Nanobody variants against a DUF952 domain-containing protein

Target, a bacterial DUF952 domain-containing protein: MTSAPDPAPAAPGAEAAEAAEDRPLWHLAEEVHWQEALRAGSYERSTRGASLAEVGFIHASWPEQLPGVAKLLYARAAEPLVVLEIDPRALAQAGVEVREEPGDPDDPASPLFPHLYGPLPVAAVTRTRPAAVQKGWLDLGPWQDVAAC

Starting nanobody, numbered sequentially along the chain: EVQLVESGGGLVQPGGSLRLSCAASGRPVILLVMAWYRQAPGKGRELVAGILLDILTKYADSVKGRFTISRDNAKNTLYLQMNSLRPEDTAVYYCAATFMGGLSTSFINPNSFVYWGQGTLVTVSS

Structure prediction before any mutation:
Amino acid sequence: MTSAPDPAPAAPGAEAAEAAEDRPLWHLAEEVHWQEALRAGSYERSTRGASLAEVGFIHASWPEQLPGVAKLLYARAAEPLVVLEIDPRALAQAGVEVREEPGDPDDPASPLFPHLYGPLPVAAVTRTRPAAVQKGWLDLGPWQDVAAC
Amino acid sequence: EVQLVESGGGLVQPGGSLRLSCAASGRPVILLVMAWYRQAPGKGRELVAGILLDILTKYADSVKGRFTISRDNAKNTLYLQMNSLRPEDTAVYYCAATFMGGLSTSFINPNSFVYWGQGTLVTVSS
Repeated sequence: MTSAPDPAPAAPGAEAAEAAEDRPLWHLAEEVHWQEALRAGSYERSTRGASLAEVGFIHASWPEQLPGVAKLLYARAAEPLVVLEIDPRALAQAGVEVREEPGDPDDPASPLFPHLYGPLPVAAVTRTRPAAVQKGWLDLGPWQDVAAC
Repeated sequence: EVQLVESGGGLVQPGGSLRLSCAASGRPVILLVMAWYRQAPGKGRELVAGILLDILTKYADSVKGRFTISRDNAKNTLYLQMNSLRPEDTAVYYCAATFMGGLSTSFINPNSFVYWGQGTLVTVSS
């Protein structure tokens, strides 16, 4: 009856961690919060400027998910936006856990999104691009390298 | 700090209508995930309706088609329009709020919500 503790089924987490490590993550940020992060060395916001402390994680996406995020969550945002491209290897080196979790926790079948359980170091952001949402359309400017801090 | 104050409760006959208001302060309501919960005597709190932004709404099955959740961002106020009221709708109604992290708020789990109002009593009886 007593058995060795079964490891928690880590297969979904293991696949999620590998996927996050294999390709870049994107985060749609308000430009003012990115500028604050450049001065502070870390970015600590989640969706629409809610803080990491308030939410518990930074909501991120893979690149193909960002137009849907913009349409759904930023359709009426007037503030200047910027896309942060995040290197998952740099997150791992900084000890920031990335979990792939359902976008709607009341619906486990909803699409998974990468969530960063920790502050995003500026050093993990490889490049940025200006962004705006116009009537639900994500409009992206050219990539720009992140200035050294 | 977010503060929430409900109003608009009262006594109403079955089939009647009532509109609840929740005045918010401390943060613009468009940046919050908000919900109405209710608690009947001797029962736990249950979701009535939730809203994320002005377009993402959820309703308990028992109120679909009768209740409407909405916000007025200029007045920083959440509303619940309750039509075709039934005696089983009798409860203390609570306004709740938390912070947006993508769509990652469980509306059916009251522990997802950080801020709560004091409640307003709705009684539906002859």

All structures and effects on binding described here are computed predictions, not measurements.

1. Isoleucine 30 to aspartate in CDR1 and aspartate 54 to glutamate in CDR2 together raise predicted affinity. Binder Asp54 has no stable partner, whereas Glu54 lies against target Arg76 and forms a salt bridge with it, plausibly because its extra methylene supplies the reach. Binder position 30 makes no lasting contact before or after. The salt bridge is the likelier explanation, though neither substitution is tested alone. Both are kept, and this variant becomes the parent.

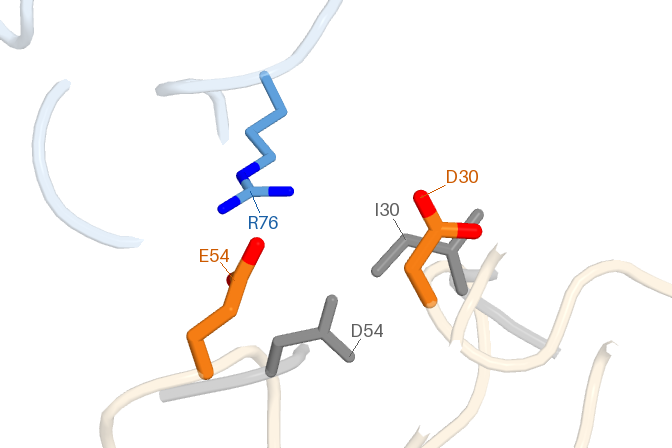
Aspartate 54 to glutamate and isoleucine 30 to aspartate, with old side chains in gray, new ones in orange and target Arg76 in blue. Here and below, any dashes link polar atoms that lie close in one sampled model; the text counts only contacts that most of the models share.

2. With glutamate 54 to tryptophan in CDR2 and serine 104 to glutamine in CDR3, the modelled interaction gets weaker. Binder Trp54 rests on target Ala75 and Arg76 but cannot form the salt bridge. Binder Gln104 keeps the backbone hydrogen bond to target Gly103 and touches target Asp104, but loses the serine's contact with target Phe57 and hydrogen bond to His115. Nearby, backbone bonding to target Thr47 shifts from binder Gly102 to Gly101. Either substitution could be responsible, and the parent stays.

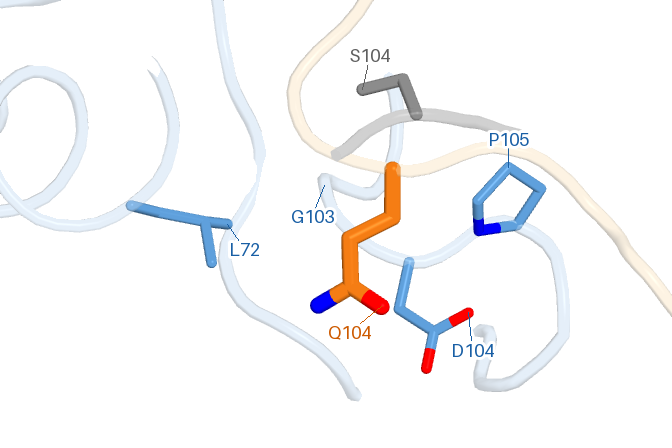
Serine 104 to glutamine near target Leu72, Gly103, Asp104 and Pro105, with the parent overlaid on the variant's pose.

3. Leucine 103 to threonine and serine 104 to aspartate, both in CDR3, give a far poorer predicted binder. The variant cannot be placed reliably on the target, so only the parent's contacts offer clues. Threonine has less hydrophobic surface to offer target Leu73, and aspartate would bring negative charge toward the target loop carrying Asp104 and Asp106. Neither is kept.

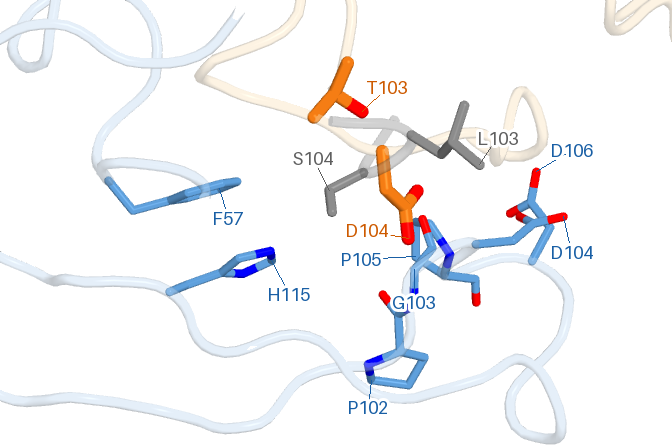
Leucine 103 to threonine and serine 104 to aspartate, laid onto the parent's pose near target Phe57, Asp104, Asp106 and His115.

4. Threonine 105 to tryptophan, alone in CDR3, makes predicted affinity fall sharply. In the parent, binder Thr105 only grazes target Pro105 and Asp106, yet the variant has no dependable binding pose. A large indole may not fit beside this target loop, or it may distort CDR3. A residue with little direct contact can evidently still be constrained, and the threonine stays.

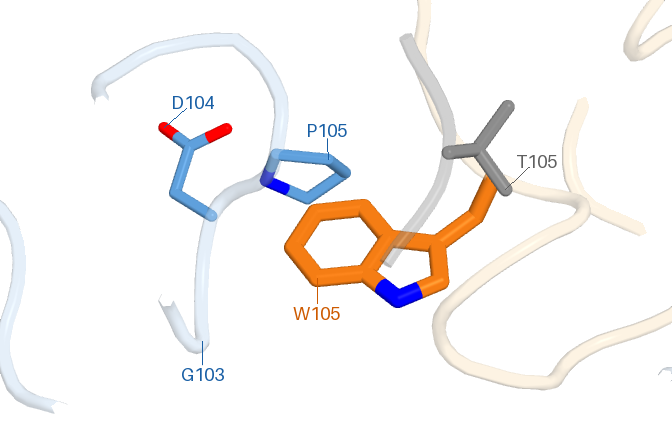
Threonine 105 to tryptophan beside target Gly103, Asp104 and Pro105.

5. Glycine 101 to serine with serine 104 to phenylalanine, both in CDR3, is predicted to impair binding. Binder Ser101 meets target Val55 and makes a backbone hydrogen bond to Thr47, while binder Gly102 loses its bond to that threonine and binder Leu31 leaves target Arg48. Binder Phe104, like the earlier glutamine, holds on to target Gly103 and touches Asp104 but gives up Phe57 and His115. The repeated loss suggests that a small hydroxyl side chain fits better here. The parent is unchanged.

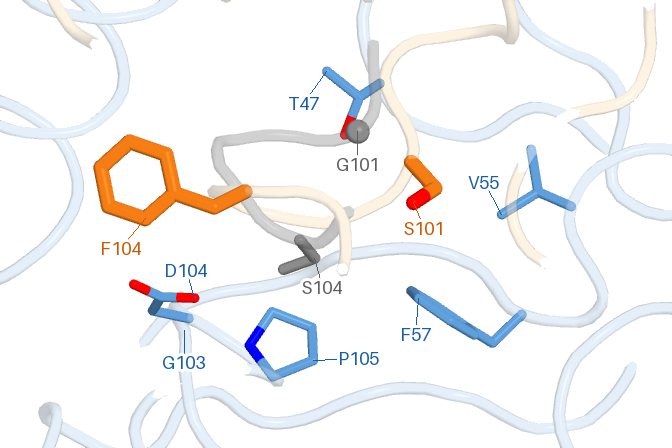
Glycine 101 to serine and serine 104 to phenylalanine near target Thr47, Val55, Phe57 and Gly103, with the parent overlaid on the variant's pose.

6. Phenylalanine 99 to arginine and phenylalanine 107 to lysine, both in CDR3, make the modelled interaction much weaker. In the parent, binder Phe99 lies against target Glu54, and the backbone of binder Phe107 bonds to target Asp106. Positive charges might seem suited to these acidic partners, but no convincing complex emerges. One or both rings may be needed for packing or loop shape, and both are retained.

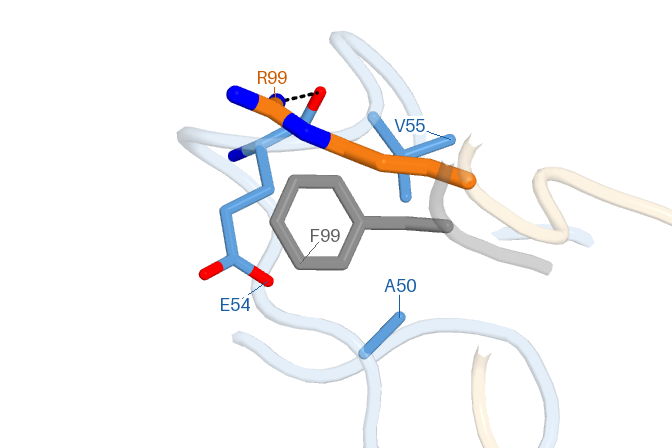
Phenylalanine 99 to arginine near target Ala50, Glu54 and Val55.

7. Predicted affinity falls steeply with isoleucine 55 to leucine in CDR2 and glycine 102 to aspartate in CDR3. The parent's Ile55 touches target Leu72, and its Gly102 backbone bonds to target Thr47. The variant's placement is too uncertain to assign contacts. Adding bulk and charge at a close backbone approach seems more disruptive than exchanging two similar hydrophobic residues, but the pair does not separate the effects. Both are dropped.

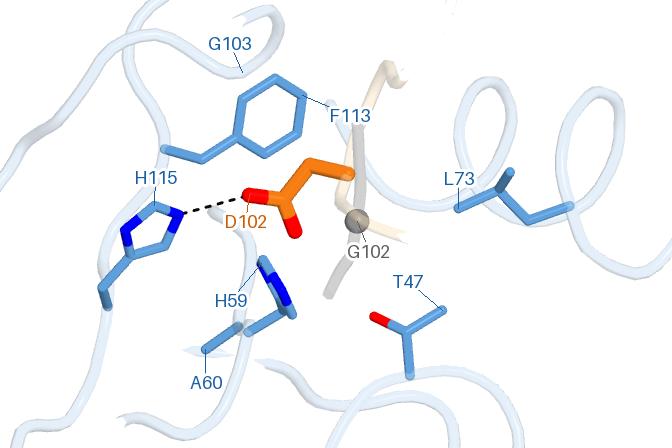
Glycine 102 to aspartate among target Thr47, His59, Leu73, Phe113 and His115.

8. Arginine 27 to glutamate and leucine 31 to asparagine, both in CDR1, are predicted to impair binding severely. No reliable pose is found. Binder Arg27 forms a salt bridge with target Glu54 in the parent, so reversing its charge would probably turn attraction into repulsion. Asparagine also replaces the hydrophobic side chain that rests on target Arg48. Either loss could matter, and the parent stands.

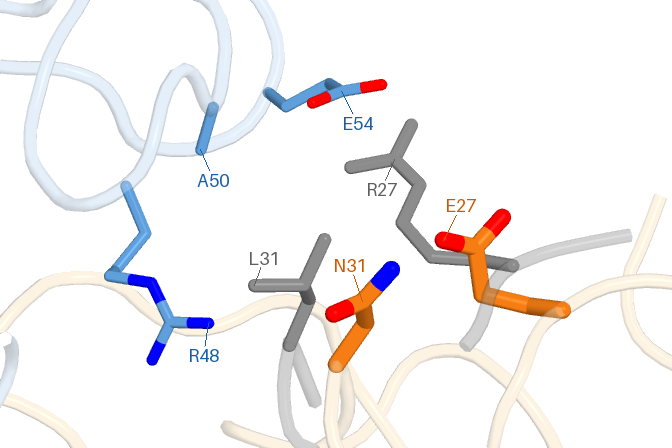
Arginine 27 to glutamate and leucine 31 to asparagine beside target Arg48, Ala50 and Glu54.

9. The variant carrying glycine 102 to asparagine and phenylalanine 107 to methionine in CDR3 is a much poorer predicted binder. Both parent residues hydrogen bond through their backbones, to target Thr47 and Asp106 respectively, and the variant yields no trustworthy geometry for comparison. Asparagine is neutral, which hints that the difficulty at binder position 102 goes beyond charge, although the methionine may contribute. Neither is carried forward.

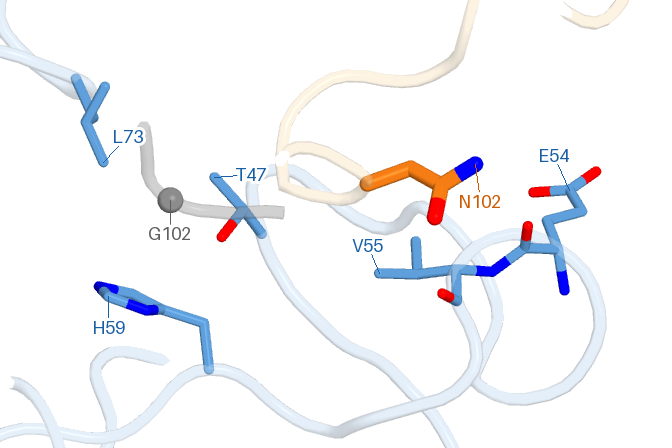
Glycine 102 to asparagine, laid onto the parent's pose near target Thr47, Val55, His59 and Leu73.

10. Methionine 100 to serine in CDR3 is enough to make the modelled interaction far weaker. Binder Met100 sits against target Thr47, whereas Ser100 only brushes target Thr47, Ala50 and Val55. A new contact between binder Leu103 and target Gly103 does not compensate. The long, flexible, nonpolar methionine probably fills space that serine leaves empty, and it stays.

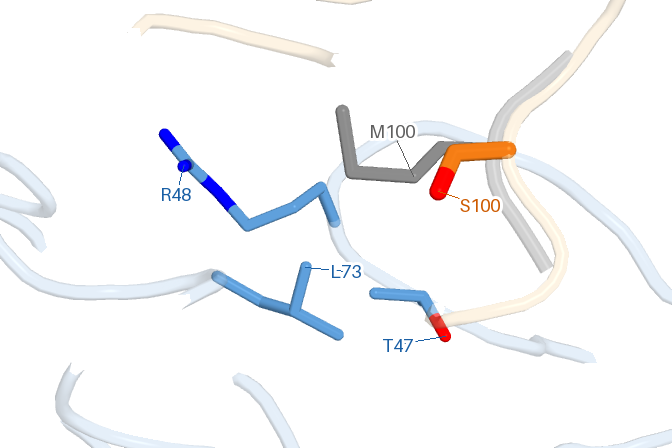
Methionine 100 to serine near target Thr47, Arg48 and Leu73.

11. Leucine 56 to tryptophan in CDR2 and methionine 100 to asparagine in CDR3 bring a large fall in predicted affinity. Binder Trp56 reaches target Leu72, where the parent's leucine has no consistent contact, and binder Leu103 adds target Gly103 and Phe113. Binder Asn100, however, trades packing against target Thr47 for a backbone hydrogen bond. Given the serine result, losing methionine is the likelier cause, and the added contacts do not offset the cost. The parent is retained.

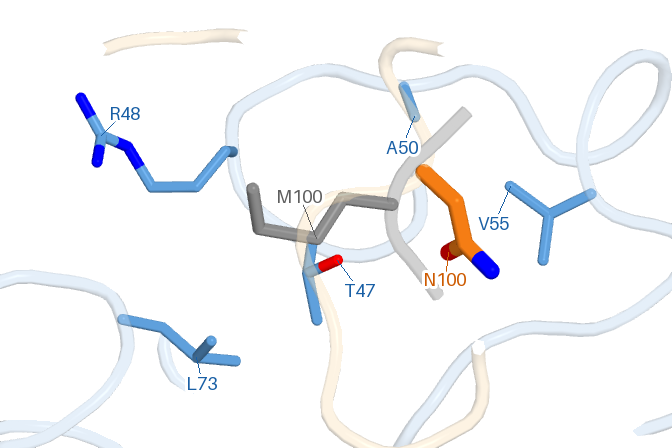
Methionine 100 to asparagine among target Thr47, Arg48, Ala50, Val55 and Leu73.

12. On its own, glycine 102 to tyrosine in CDR3 is predicted to impair binding greatly. The parent's backbone bonds to target Thr47 here, while the variant has no well-defined pose. This time the effect belongs to binder position 102. Together with the aspartate and asparagine variants, it suggests little room for a side chain, or a backbone shape that favors glycine. The glycine remains.

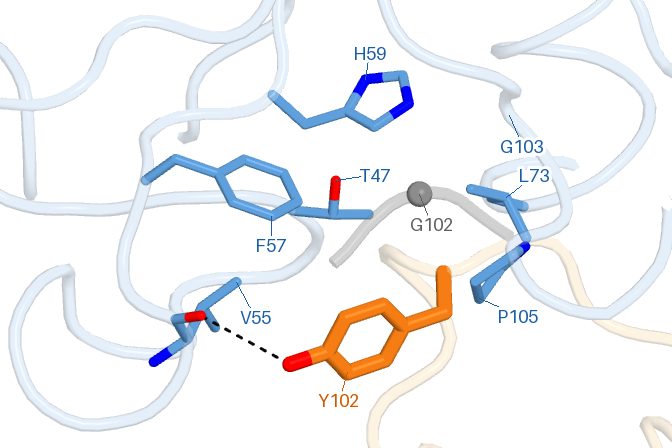
Glycine 102 to tyrosine among target Thr47, Val55, Phe57, His59 and Leu73.

13. Arginine 27 to asparagine in CDR1 plus threonine 105 to phenylalanine in CDR3 yields a far poorer predicted binder. The complex cannot be modelled with confidence. Neutral asparagine cannot keep the salt bridge to target Glu54, and phenylalanine, like tryptophan before it, puts a ring where threonine lightly touches target Pro105 and Asp106. Each is a plausible cause, and neither is kept.

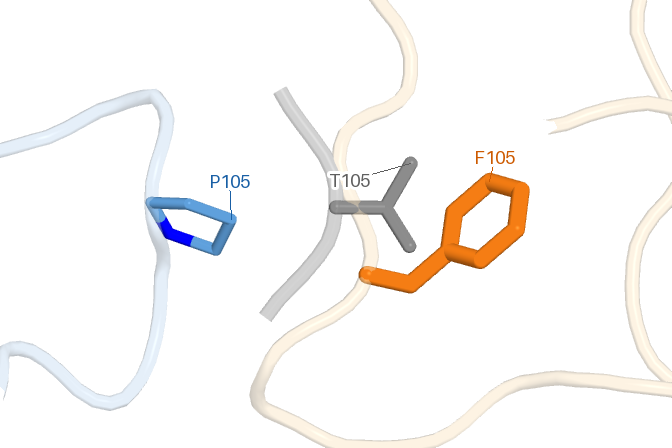
Threonine 105 to phenylalanine beside target Pro105.

14. The modelled interaction gets much weaker with glycine 101 to leucine and isoleucine 108 to lysine in CDR3. Binder Gly101 skims target Ser46, Thr47, Val55, Phe57 and His59, whereas Leu101 presses against Val55. Binder Lys108 keeps the isoleucine's contact with target Asp106 and adds a backbone hydrogen bond to it. These apparent gains do not explain the result, though replacing glycine might strain the loop. The parent stays.

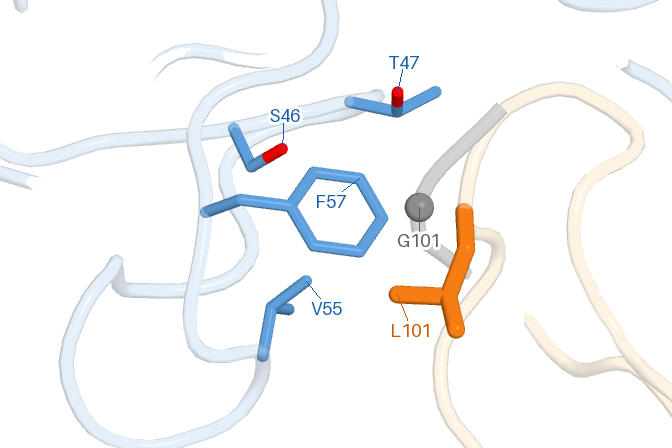
Glycine 101 to leucine near target Ser46, Thr47, Val55 and Phe57.

15. With serine 104 to arginine and isoleucine 108 to leucine in CDR3, predicted affinity falls. Binder Leu108 touches target Asp106 as isoleucine does. Binder Arg104 retains the backbone bond with target Gly103 but loses Phe57 and His115, and forms no salt bridge with the target's nearby aspartates. This resembles the glutamine and phenylalanine variants and again points to the loss of serine. Both substitutions are set aside.

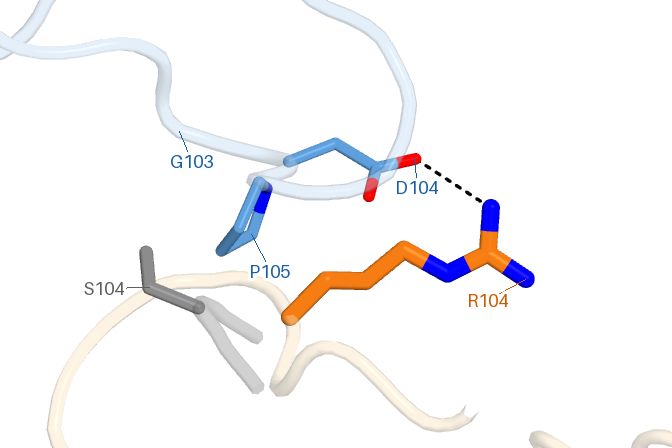
Serine 104 to arginine beside target Gly103, Asp104 and Pro105, with the parent overlaid on the variant's pose.

16. Leucine 103 to phenylalanine with isoleucine 108 to arginine, both in CDR3, is predicted to improve binding. Where binder Leu103 rests on target Leu73, Phe103 spreads across target Val69, Leu72, Leu73 and Phe113. The larger ring appears to fill this hydrophobic patch between helix and strand more completely. Binder Arg108 lies against target Asp106 as isoleucine does, without a salt bridge. The variant becomes the parent, with both substitutions.

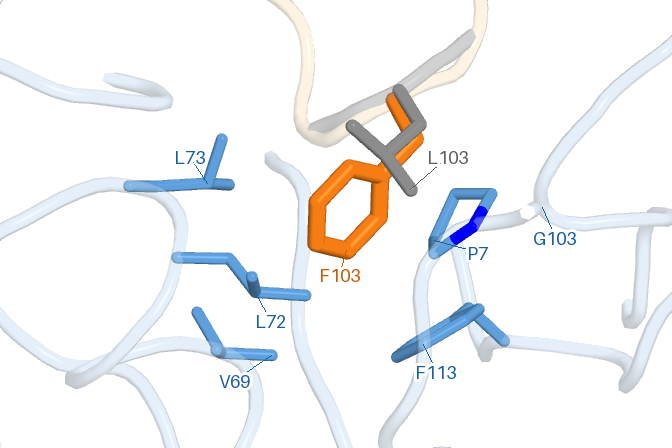
Leucine 103 to phenylalanine among target Val69, Leu72, Leu73 and Phe113.

17. Reverting arginine 108 to isoleucine in CDR3 leaves predicted affinity about the same. Either side chain touches target Asp106, and an added contact between binder Met100 and target Arg48 brings no clear benefit. Positive charge therefore seems unnecessary at binder position 108, and the previous gain can be attributed mainly to binder Phe103. The parent keeps Arg108.

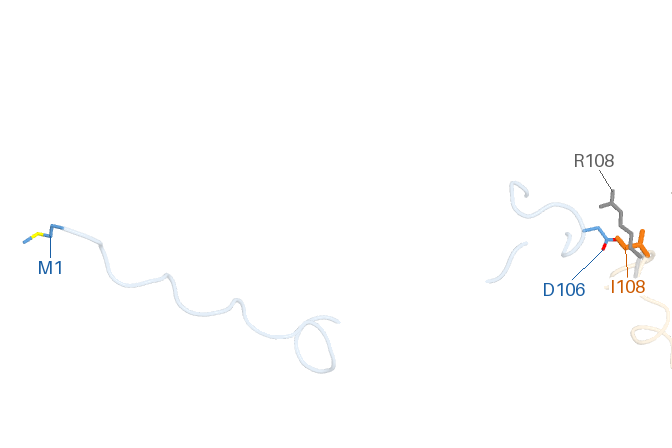
Arginine 108 to isoleucine, shown with target Met1 and Asp106.

18. Leucine 53 to glycine in CDR2 gives a better predicted binder. Binder Leu53 leans on target Leu73, while Gly53 hardly reaches Leu72 or Leu73. The gains lie elsewhere: binder Glu54 forms a backbone-to-backbone hydrogen bond with target Leu72, binder Leu56 settles against that same leucine, and binder Arg108 bonds to the backbone of target Asp106. Removing the side chain probably lets CDR2 sit closer to the target helix. The substitution is kept.

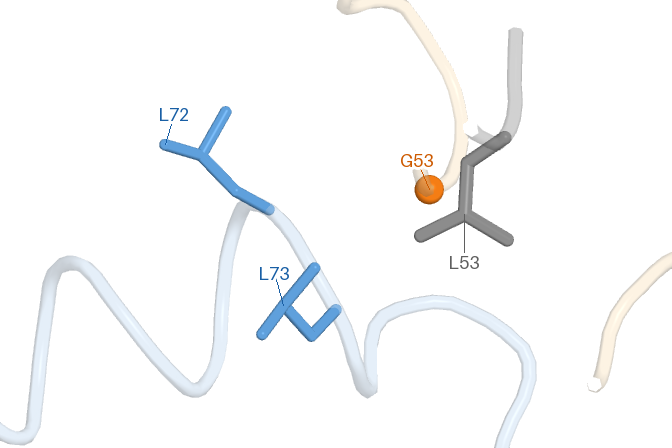
Leucine 53 to glycine beside target Leu72 and Leu73.

Variant 18 is the best overall, a far better predicted binder than the start, with a confidently modelled interface. It differs from the starting nanobody by Asp30, Gly53, Glu54, Phe103 and Arg108.

Final sequence: EVQLVESGGGLVQPGGSLRLSCAASGRPVDLLVMAWYRQAPGKGRELVAGILGEILTKYADSVKGRFTISRDNAKNTLYLQMNSLRPEDTAVYYCAATFMGGFSTSFRNPNSFVYWGQGTLVTVSS

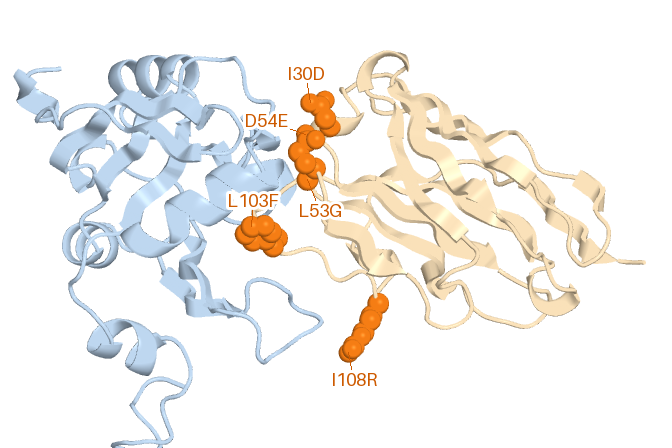
The whole final complex, with the target in pale blue, the binder in pale orange and side chains that differ from the start as orange spheres.

The predictions favor a binder whose CDR3 combines hydrophobic bulk with small residues. Binder position 103 suits an aromatic ring against target Val69, Leu72, Leu73 and Phe113, and position 100 suits a long nonpolar side chain against target Thr47 and Leu73. Binder Gly102 bonds through its backbone to target Thr47, while binder Ser104 engages target Phe57, Gly103 and His115. Binder residues 106 to 108 hydrogen bond to target Asp106, with arginine and isoleucine faring alike at 108 where compared directly.

In CDR2, the favored arrangement is glycine at 53, glutamate at 54 reaching target Arg76, and hydrophobic residues at 55 and 56 on target Leu72. Binder Lys58, never varied, pairs with target Asp104 and Asp106. Binder Arg27 and Phe99 meet target Glu54, and binder Leu31 meets target Arg48, though their individual contributions are not isolated.

The predictions most clearly disfavor a short polar residue at binder position 100, added bulk at 102 and a large ring at 105. Paired substitutions also argue against replacing binder Arg27, Gly101, Ser104 or Phe107. Neither extra contacts nor an opposite charge nearby guarantees higher predicted affinity, which seems to depend on how closely the loops fit the target.